Side-chain swaps in an antibody against an Acinetobacter regulator

The target is a helix-turn-helix transcriptional regulator from Acinetobacter, possibly a single domain of it.

Target sequence: MTYKDEFFPLEGTLFLEKCAALIKEERLSRKLRQQDICEMVNISLSTFKRLEQASPKVELGSFIKVLWYLNILDDISKVLPTPNKDIDSQRVRLKKISWEDF

Starting antibody Fv, numbered sequentially along each chain: VH: DVQLQESGPSLVKPSQTLSLTCSVTGDSVTSRKWSWIRKFPGNRLEYMGYVDNDGGTDYNPSLKSRISITRDTSKNQYYLDLNSVTTEDTATYYCANWSLEYWGQGTLVTVSA VL: DIVLTQSPATLSVTPGNSVSLSCRASQSKPNFIHWYQQKSHESPRLLIKFTNFLESGIPSRFSGSGSGTDFTLSINSVETEDFGMYFCQQHNGAHATFGGGTKLEIK

Modelled complex:
């Protein structure tokens, strides 16, 4: 079990597997080899191979660059809601527990 | 620093083979895809094809029956052969990496009797 | 094949004025356009990659924009060193294609 000792949510794994499949499909449809994309976006071949293997340990910037280059990132961005909630405070503070409370 | 330099004859007779060499320094000919591009009189650019990391090739369909791109890893060079040339093949020929970030200086090849 | 159409073919400008060069793709499949400058007796020089990323060493008076099928190279306050040919290029698949070029010349 590759990730037995670390928590990673199942929904995250399923998402990465779908991204890896989309990356491979788009790359092959353009008749590109993995190293072609690596040359265009300046990432190592080993990093790209991990992307197509749905590895959760790939550096985020590299993942984003590949999604962007293959025009997958725009499709993902379109489904994200625009932030617009009013927030009363810049931070959340915790109350101290004191002797008076007991 | 990647540098590329074209070399070869500046004059070729019709029906002959145009043969050019690109010398690569600052990188290995096996580490990238390497391309040939030409610019015709009148400033039209045409992508001709490439040789890849493993020695495989892919050529512009308009040239596919006449073009060959090869490499010599021991000399760190790659080559263009264009067969059966006509005066319409007169152009400035450039070598470049596949992403077209690094270019040679170009060599003018004139095809005339 | 994706055809890139550049306009105008020739653009005359007085140094100090600003200009915009057009590149139109025949399809929306190229999500990026790259821009090259070529001066007389020189090789093409990459100015902008991926539509709007200025290459290192290129003056900030150059900028790129566009999406879909319509792309623009802008030169703010043209300098005498800027005169020459400008080409757009796409590289969606394994083979690059180029626009026909715009000649920028002194008015």
């Amino acid at each position: 079990m590759t990730y037995k000792d670390e928590f990673f949510p199942l929904e995250g794994t399923l998402f990465l597997e779908k991204c890896a499949a989309l990356i491979k499909e788009e790359r092959l449809s353009r008749k590109l080899r993995q190293q072609d994309i690596c040359e265009m976006v300046n990432i190592s071949l080993s990093t790209f191979k991990r992307l197509e293997q749905a590895s959760p340990k790939v550096e985020l910037g590299s993942f984003i660059k590949v999604l962007w280059y293959l025009n997958i990132l725009d499709d993902i961005s379109k489904v994200l809601p625009t932030p617009n909630k009013d927030i009363d405070s810049q931070r959340v503070r915790l109350k101290k527990i004191s002797w008076e409370d007991f | 620093d990647v540098q590329l330099q074209e070399s070869g004859p500046s004059l070729v007779k019709p029906s002959q083979t145009l043969s050019l060499t690109c010398s690569v320094t600052g990188d290995s000919v096996t580490s990238r895809k390497w391309s040939w591009i030409r610019k015709f009189p009148g400033n039209r650019l045409e992508y001709m094809g490439y040789v890849d990391n493993d020695g495989g090739t892919d050529y512009n369909p308009s040239l596919k029956s006449r073009i060959s791109i090869t490499r010599d890893t021991s000399k760190n060079q790659y080559y263009l052969d264009l067969n059966s040339v006509t005066t319409e093949d007169t152009a400035t020929y450039y070598c470049a990496n596949w992403s077209l970030e690094y270019w040679g200086q170009g060599t003018l090849v004139t095809v005339s009797a | 094949d994706i055809v890139l159409t550049q306009s105008p073919a020739t653009l005359s400008v007085t140094p100090g004025n600003s200009v915009s060069l057009s590149c139109r793709a025949s399809q929306s499949k190229p999500n990026f356009i790259h821009w090259y400058q070529q001066k007389s007796h020189e090789s093409p020089r990459l100015l902008i990659k991926f539509t709007n990323f200025l290459e290192s060493g290129i003056p900030s008076r150059f900028s790129g924009s566009g999406s879909g099928t319509d792309f623009t190279l802008s030169i703010n306050s043209v300098e005498t060193e800027d005169f020459g040919m400008y080409f757009c290029q796409q590289h969606n698949g394994a083979h690059a294609t180029f626009g026909g070029g715009t000649k920028l010349e002194i008015k």

All structures and outcomes here are computed predictions, and none has been tested by experiment.

The first mutant combines heavy-chain K33Y and light-chain N92H. K33, in CDR-H1, forms a salt bridge with target D36, and N92, in CDR-L3, hydrogen-bonds to target R30. Our calculations indicate that the pair favors complex formation, and it becomes the running best. Y33 lies across target Q35, D36 and E39 and hydrogen-bonds along that helix, while H92 rests against R30 without the hydrogen bond. Heavy-chain S99 lets go of E39. The tyrosine's broader coverage may outweigh the lost salt bridge, though either swap could be responsible.

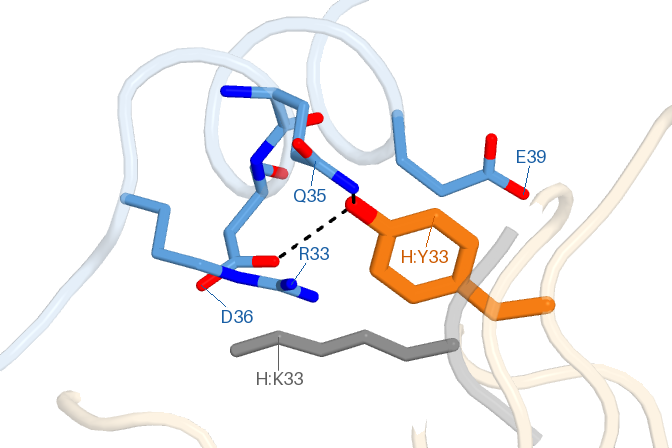
Heavy-chain K33Y beside target R33, Q35, D36 and E39, with the old side chain gray, the new one orange and target residues blue. Throughout, dashed lines are the polar contacts of just the one model drawn; the text follows the consensus of the predictions, so the two can differ.

Next come heavy-chain R32Q and light-chain F53E. R32 grazes target E39, and F53, in CDR-L2, leans on target W68. In the prediction, the change seems to hurt badly, so it is dropped. The model cannot place this antibody with confidence, leaving no contacts to read. Losing a positive charge near E39 and putting a carboxylate against a tryptophan are both plausible costs.

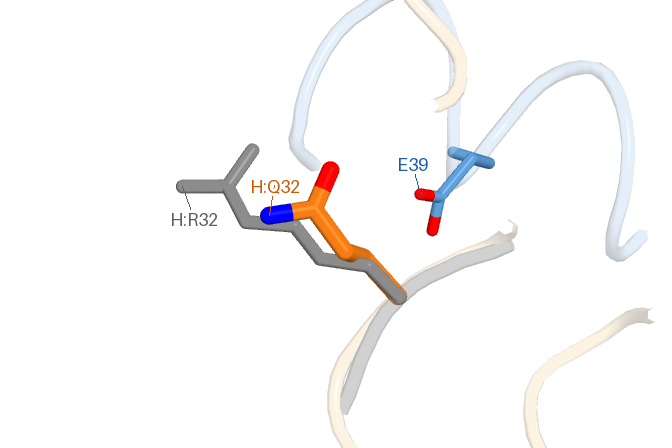
Heavy-chain R32Q near target E39, with the mutant laid onto the earlier design's pose.

Heavy-chain D54E is paired with light-chain F32N. D54, in CDR-H2, only brushes target Q35, whereas F32, in CDR-L1, sits against target W68 and Y69. With these swaps, the complex is expected to be much less stable, and the running best stands. E54 still just brushes Q35, but N32 reaches only W68. Light-chain F53 and H92 lose their contacts, and a new salt bridge from light-chain K29 to target E26 does not compensate. A small polar amide is probably a poor cover for two aromatic rings.

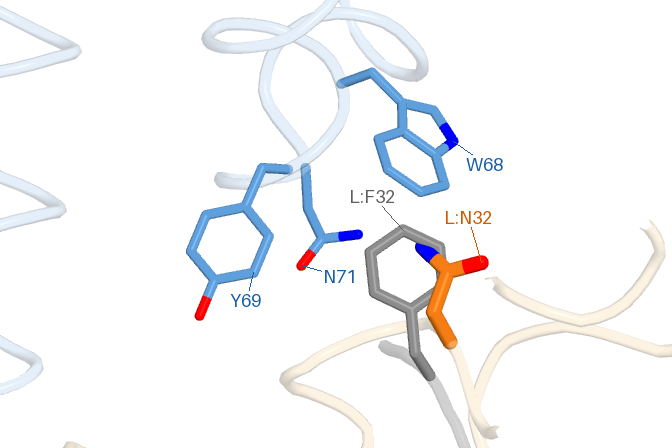
Light-chain F32N beside target W68, Y69 and N71.

The next mutant carries heavy-chain D52E with light-chain F32A and F53D. D52 makes a salt bridge with target R33, and both phenylalanines touch target W68, with F32 also on Y69. Predicted binding strength seems far lower than for the running best, and the swaps are discarded. No reliable placement emerges. D52E keeps its charge, so removing two rings from the target's aromatic patch is the likelier cause, although this is not isolated.

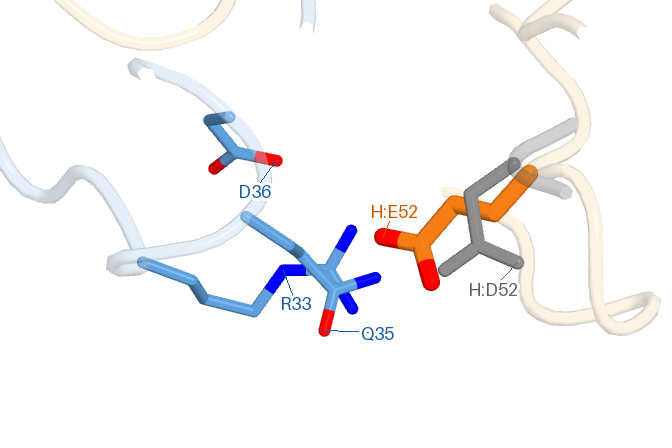
Heavy-chain D52E near target R33, Q35 and D36, with the mutant laid onto the earlier design's pose.

Heavy-chain Y33A and Y50L come with light-chain F53Y. Y33 spans target Q35, D36 and E39, Y50 lightly touches target R33 and D36, and F53 meets target W68. Our calculations indicate that this set strongly disfavors complex formation, so it is not kept. A33 only skims R33 and E39, L50 skims R33, and Y53 hardly reaches W68. Alanine is probably too short to cover the helix, and new contacts from heavy-chain R32, D52 and N97 do not make up the difference.

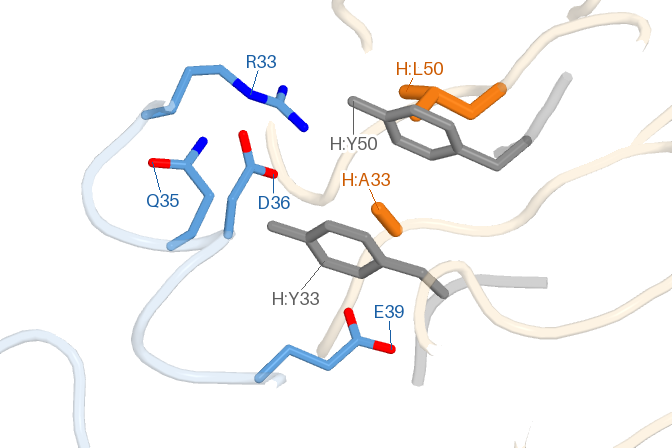
Heavy-chain Y33A and Y50L beside target R33, Q35, D36 and E39.

Heavy-chain N53S is tried with light-chain H92I. N53 sits at the fringe of target Q35, and H92 lies against target R30. The computed result is that the change seems to hurt, and the running best is unchanged. Neither new residue holds a lasting contact. Light-chain F53 leaves target W68, although light-chain K29 again finds target E26. Branched isoleucine may be less able than a flat imidazole to lie along the arginine.

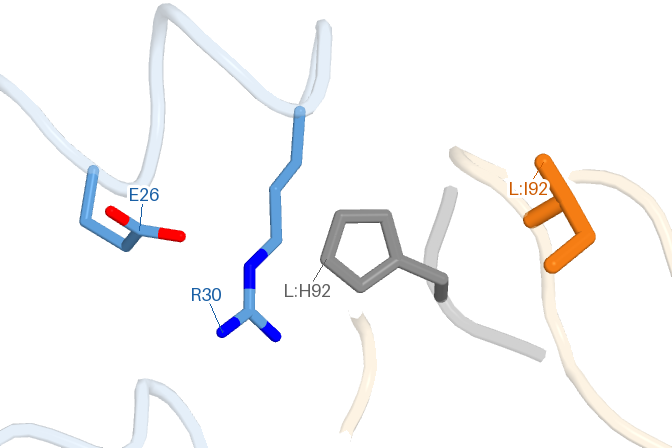
Light-chain H92I near target E26 and R30.

Three heavy-chain swaps follow: D52Q, N53T and W98Y. D52 pairs with target R33, N53 grazes target Q35, and W98, in CDR-H3, presses on target D36, E39 and M40. If the antibody acquires all three, the complex is predicted to be more stable, and this mutant becomes the running best. Q52 trades the salt bridge for a hydrogen bond and close contact with R33, T53 brushes Q35 and E39, and Y98 keeps the tryptophan's partners. Heavy-chain Y33 stops hydrogen-bonding to Q35. The contacts do not clearly explain the gain, but they suggest that a neutral amide and a smaller ring can serve here.

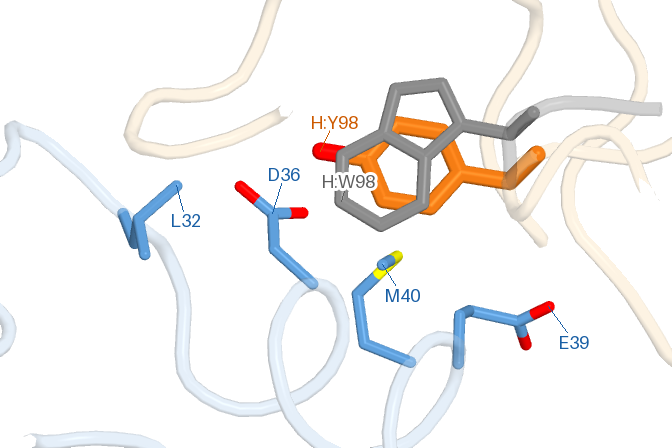
Heavy-chain W98Y beside target L32, D36, E39 and M40.

In the light chain, F32M is combined with F50W. F32 touches target W68 and Y69, and F50, in CDR-L2, touches both along with target M40. Modelled binding seems much weaker than for the running best, so both phenylalanines stay. Each replacement contacts only W68. Both are hydrophobic, which suggests that shape matters too: methionine lacks a flat face, and tryptophan may be too large to settle beside M40 and Y69.

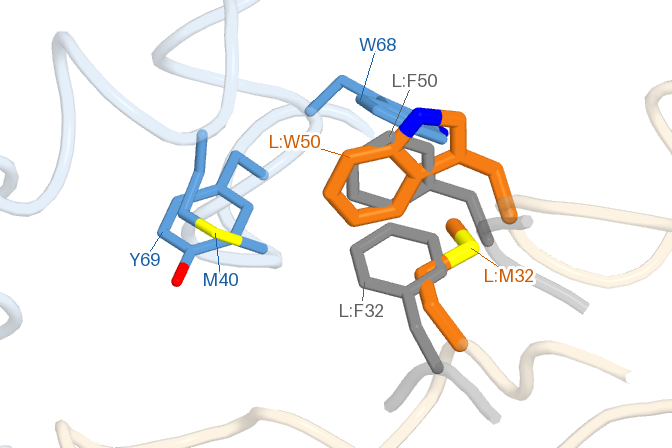
Light-chain F50W and F32M beside target M40, W68 and Y69.

Another light-chain pair is N31T and F50M. N31 hydrogen-bonds to the backbone of target Y69 and contacts target N71, while F50 spans target M40, W68 and Y69. Our calculations indicate that the pair heavily disfavors complex formation, and it is set aside. T31 keeps N71 but loses the hydrogen bond, and M50 keeps the aromatic partners but misses M40. Both replacements for F50 give up M40, so phenylalanine may be the shape that best reaches across this patch.

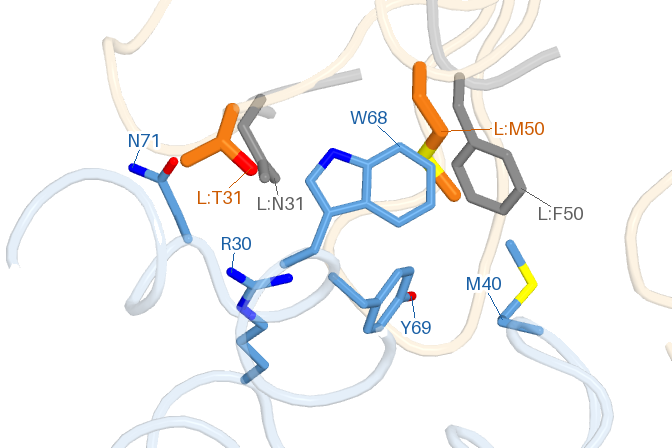
Light-chain F50M and N31T near target R30, M40, W68, Y69 and N71.

Heavy-chain Y33K and light-chain H92N restore two starting residues. Y33 covers target Q35, D36 and E39, with hydrogen bonds to the last two, and H92 rests on target R30. By prediction, the change seems to hurt a great deal, and it is not carried forward. K33 regains the salt bridge with D36 but leaves Q35, and N92 only skims target R30 and L32. As in the first mutant, surface coverage appears to count for more than that charge pair.

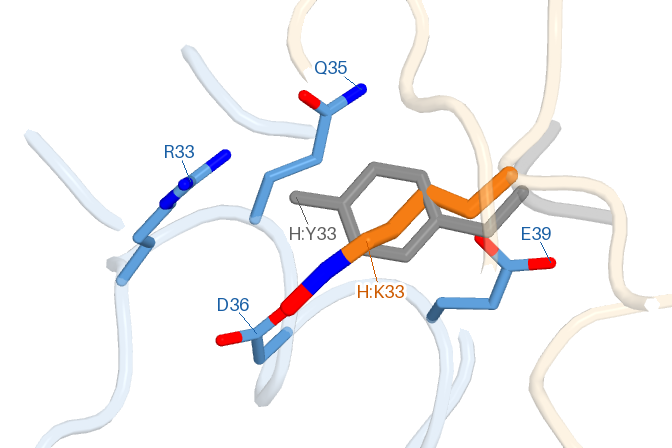
Heavy-chain Y33K beside target R33, Q35, D36 and E39.

Heavy-chain Y50E comes with light-chain F32L. Y50 has a faint contact with target D36, and F32 lies on target W68 and Y69. Given these swaps, the modelled complex is far less stable, and the running best holds. E50 makes no persistent contact. L32 keeps both aromatic partners, but light-chain N31 loses target N71, light-chain H91 loses its backbone hydrogen bond to Y69, and heavy-chain Y98 loses D36. Glutamate may be repelled by D36, or leucine may seat the light chain differently.

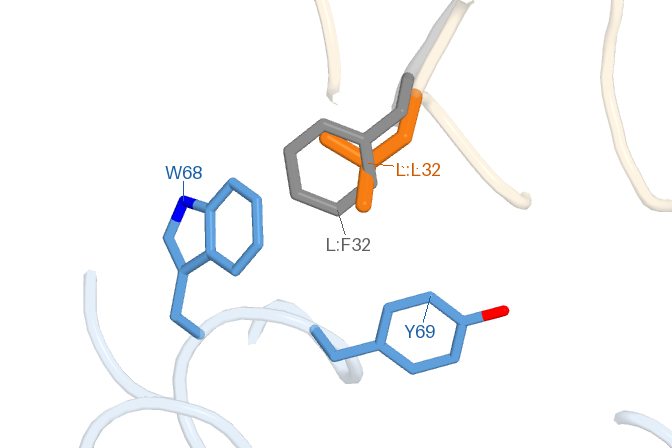
Light-chain F32L beside target W68 and Y69.

Heavy-chain Y33H is paired with light-chain G93S. Y33 lies along target Q35, D36 and E39, and G93 is at the edge of target R30 and L32. Predicted binding strength seems about level with the running best, which is retained. H33 reproduces the tyrosine's contacts, hydrogen bonds included, and S93 remains peripheral. Heavy-chain Y50 gains a hydrogen bond to D36. A smaller polar ring apparently does the same job at position 33.

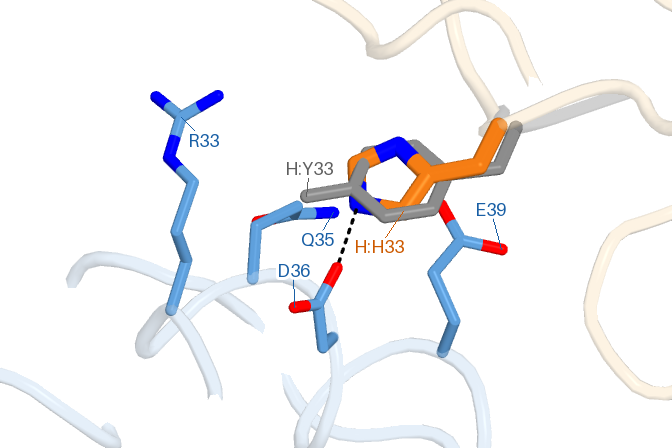
Heavy-chain Y33H beside target R33, Q35, D36 and E39.

The next heavy-chain set is Y33R, Y98L and S99A. Y33 contacts target Q35, D36 and E39, Y98 contacts target D36, E39 and M40, and S99 touches M40. Our calculations indicate that these swaps sharply disfavor complex formation, so none is kept. The new arginine forms a salt bridge with E39 but leaves D36, L98 leaves E39, and A99 stays on M40. Light-chain N31 and H91 also lose contacts. An added charge pair again fails to rescue the mutant, perhaps because leucine covers less of the helix than the ring at 98.

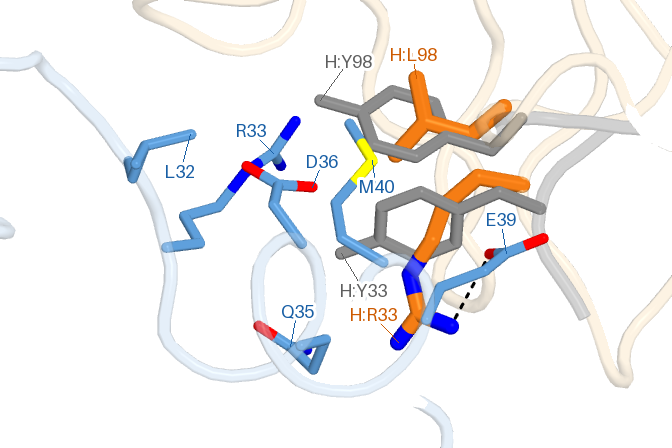
Heavy-chain Y33R and Y98L beside target L32, R33, Q35, D36, E39 and M40.

Heavy-chain Y33L is combined with heavy-chain G56D. Y33 lies on target Q35, D36 and E39, while G56, in CDR-H2, has no regular partner. In the model, the change seems to help, and this mutant becomes the running best. L33 fits against Q35 and D36 without hydrogen bonds, and D56 makes a salt bridge with target R33. Heavy-chain Y50 now contacts and hydrogen-bonds to D36, and heavy-chain R32 settles on E39. The gain could come from the new salt bridge, from neighbors taking over the tyrosine's polar role, or from both.

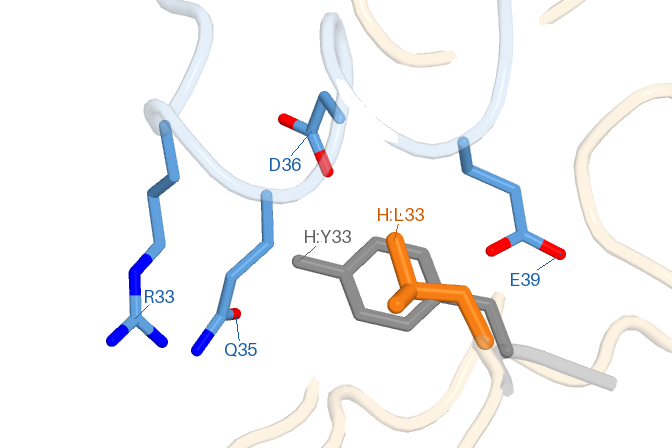
Heavy-chain Y33L beside target R33, Q35, D36 and E39.

Heavy-chain L33K is tried with light-chain H92N. L33 sits against target Q35 and D36, and H92 against target R30. With this pair, the complex is expected to be much less stable, and the swaps are dropped. K33 forms its salt bridge with D36 and N92 hydrogen-bonds to R30, yet heavy-chain R32 loses its salt bridge with target E39 and heavy-chain Y50 no longer presses on D36. Lysine may disturb its neighbors, but it always appears together with N92, so their effects cannot be separated.

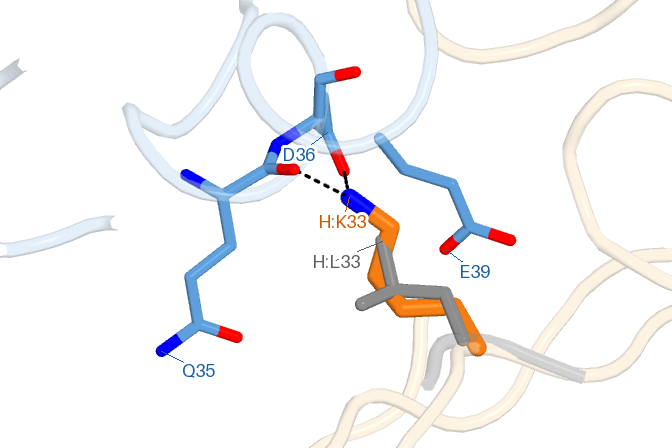
Heavy-chain L33K beside target Q35, D36 and E39.

The overall best is the mutant that introduced Y33L and G56D. Relative to the start, it carries heavy-chain K33L, D52Q, N53T, G56D and W98Y and light-chain N92H. It is predicted to bind far better than the start, with a confidently modelled interface.

Final sequence: VH: DVQLQESGPSLVKPSQTLSLTCSVTGDSVTSRLWSWIRKFPGNRLEYMGYVQTDGDTDYNPSLKSRISITRDTSKNQYYLDLNSVTTEDTATYYCANYSLEYWGQGTLVTVSA VL: DIVLTQSPATLSVTPGNSVSLSCRASQSKPNFIHWYQQKSHESPRLLIKFTNFLESGIPSRFSGSGSGTDFTLSINSVETEDFGMYFCQQHHGAHATFGGGTKLEIK

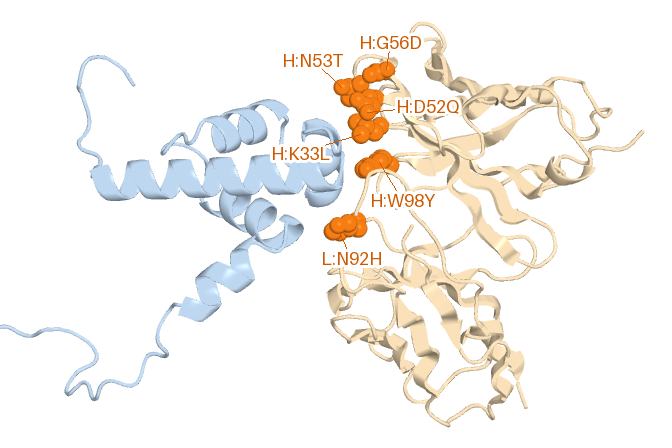
The whole final complex, with the target pale blue, the antibody pale orange and side chains that differ from the start as orange spheres.

The predictions favor phenylalanines at light-chain 32 and 50 against target W68 and Y69, with F50 also reaching target M40. Every mutant that replaces either fares much worse, as does every one that replaces nearby light-chain F53, though always alongside other swaps. Light-chain N31 and H91 support this patch, and histidine at light-chain 92 is the favored partner for target R30.

Along the target helix bearing Q35, D36, E39 and M40, the predictions favor a ring at heavy-chain 98 and an uncharged, fairly large side chain at heavy-chain 33, such as leucine, tyrosine or histidine. Polar partners surround them in the heavy chain: R32 for E39, Y50 for D36, T53 for Q35, and Q52, D54 and D56 for target R33. The models argue for avoiding alanine, lysine or arginine at heavy-chain 33, small or acidic residues against the aromatic patch, and salt bridges gained at the expense of close packing.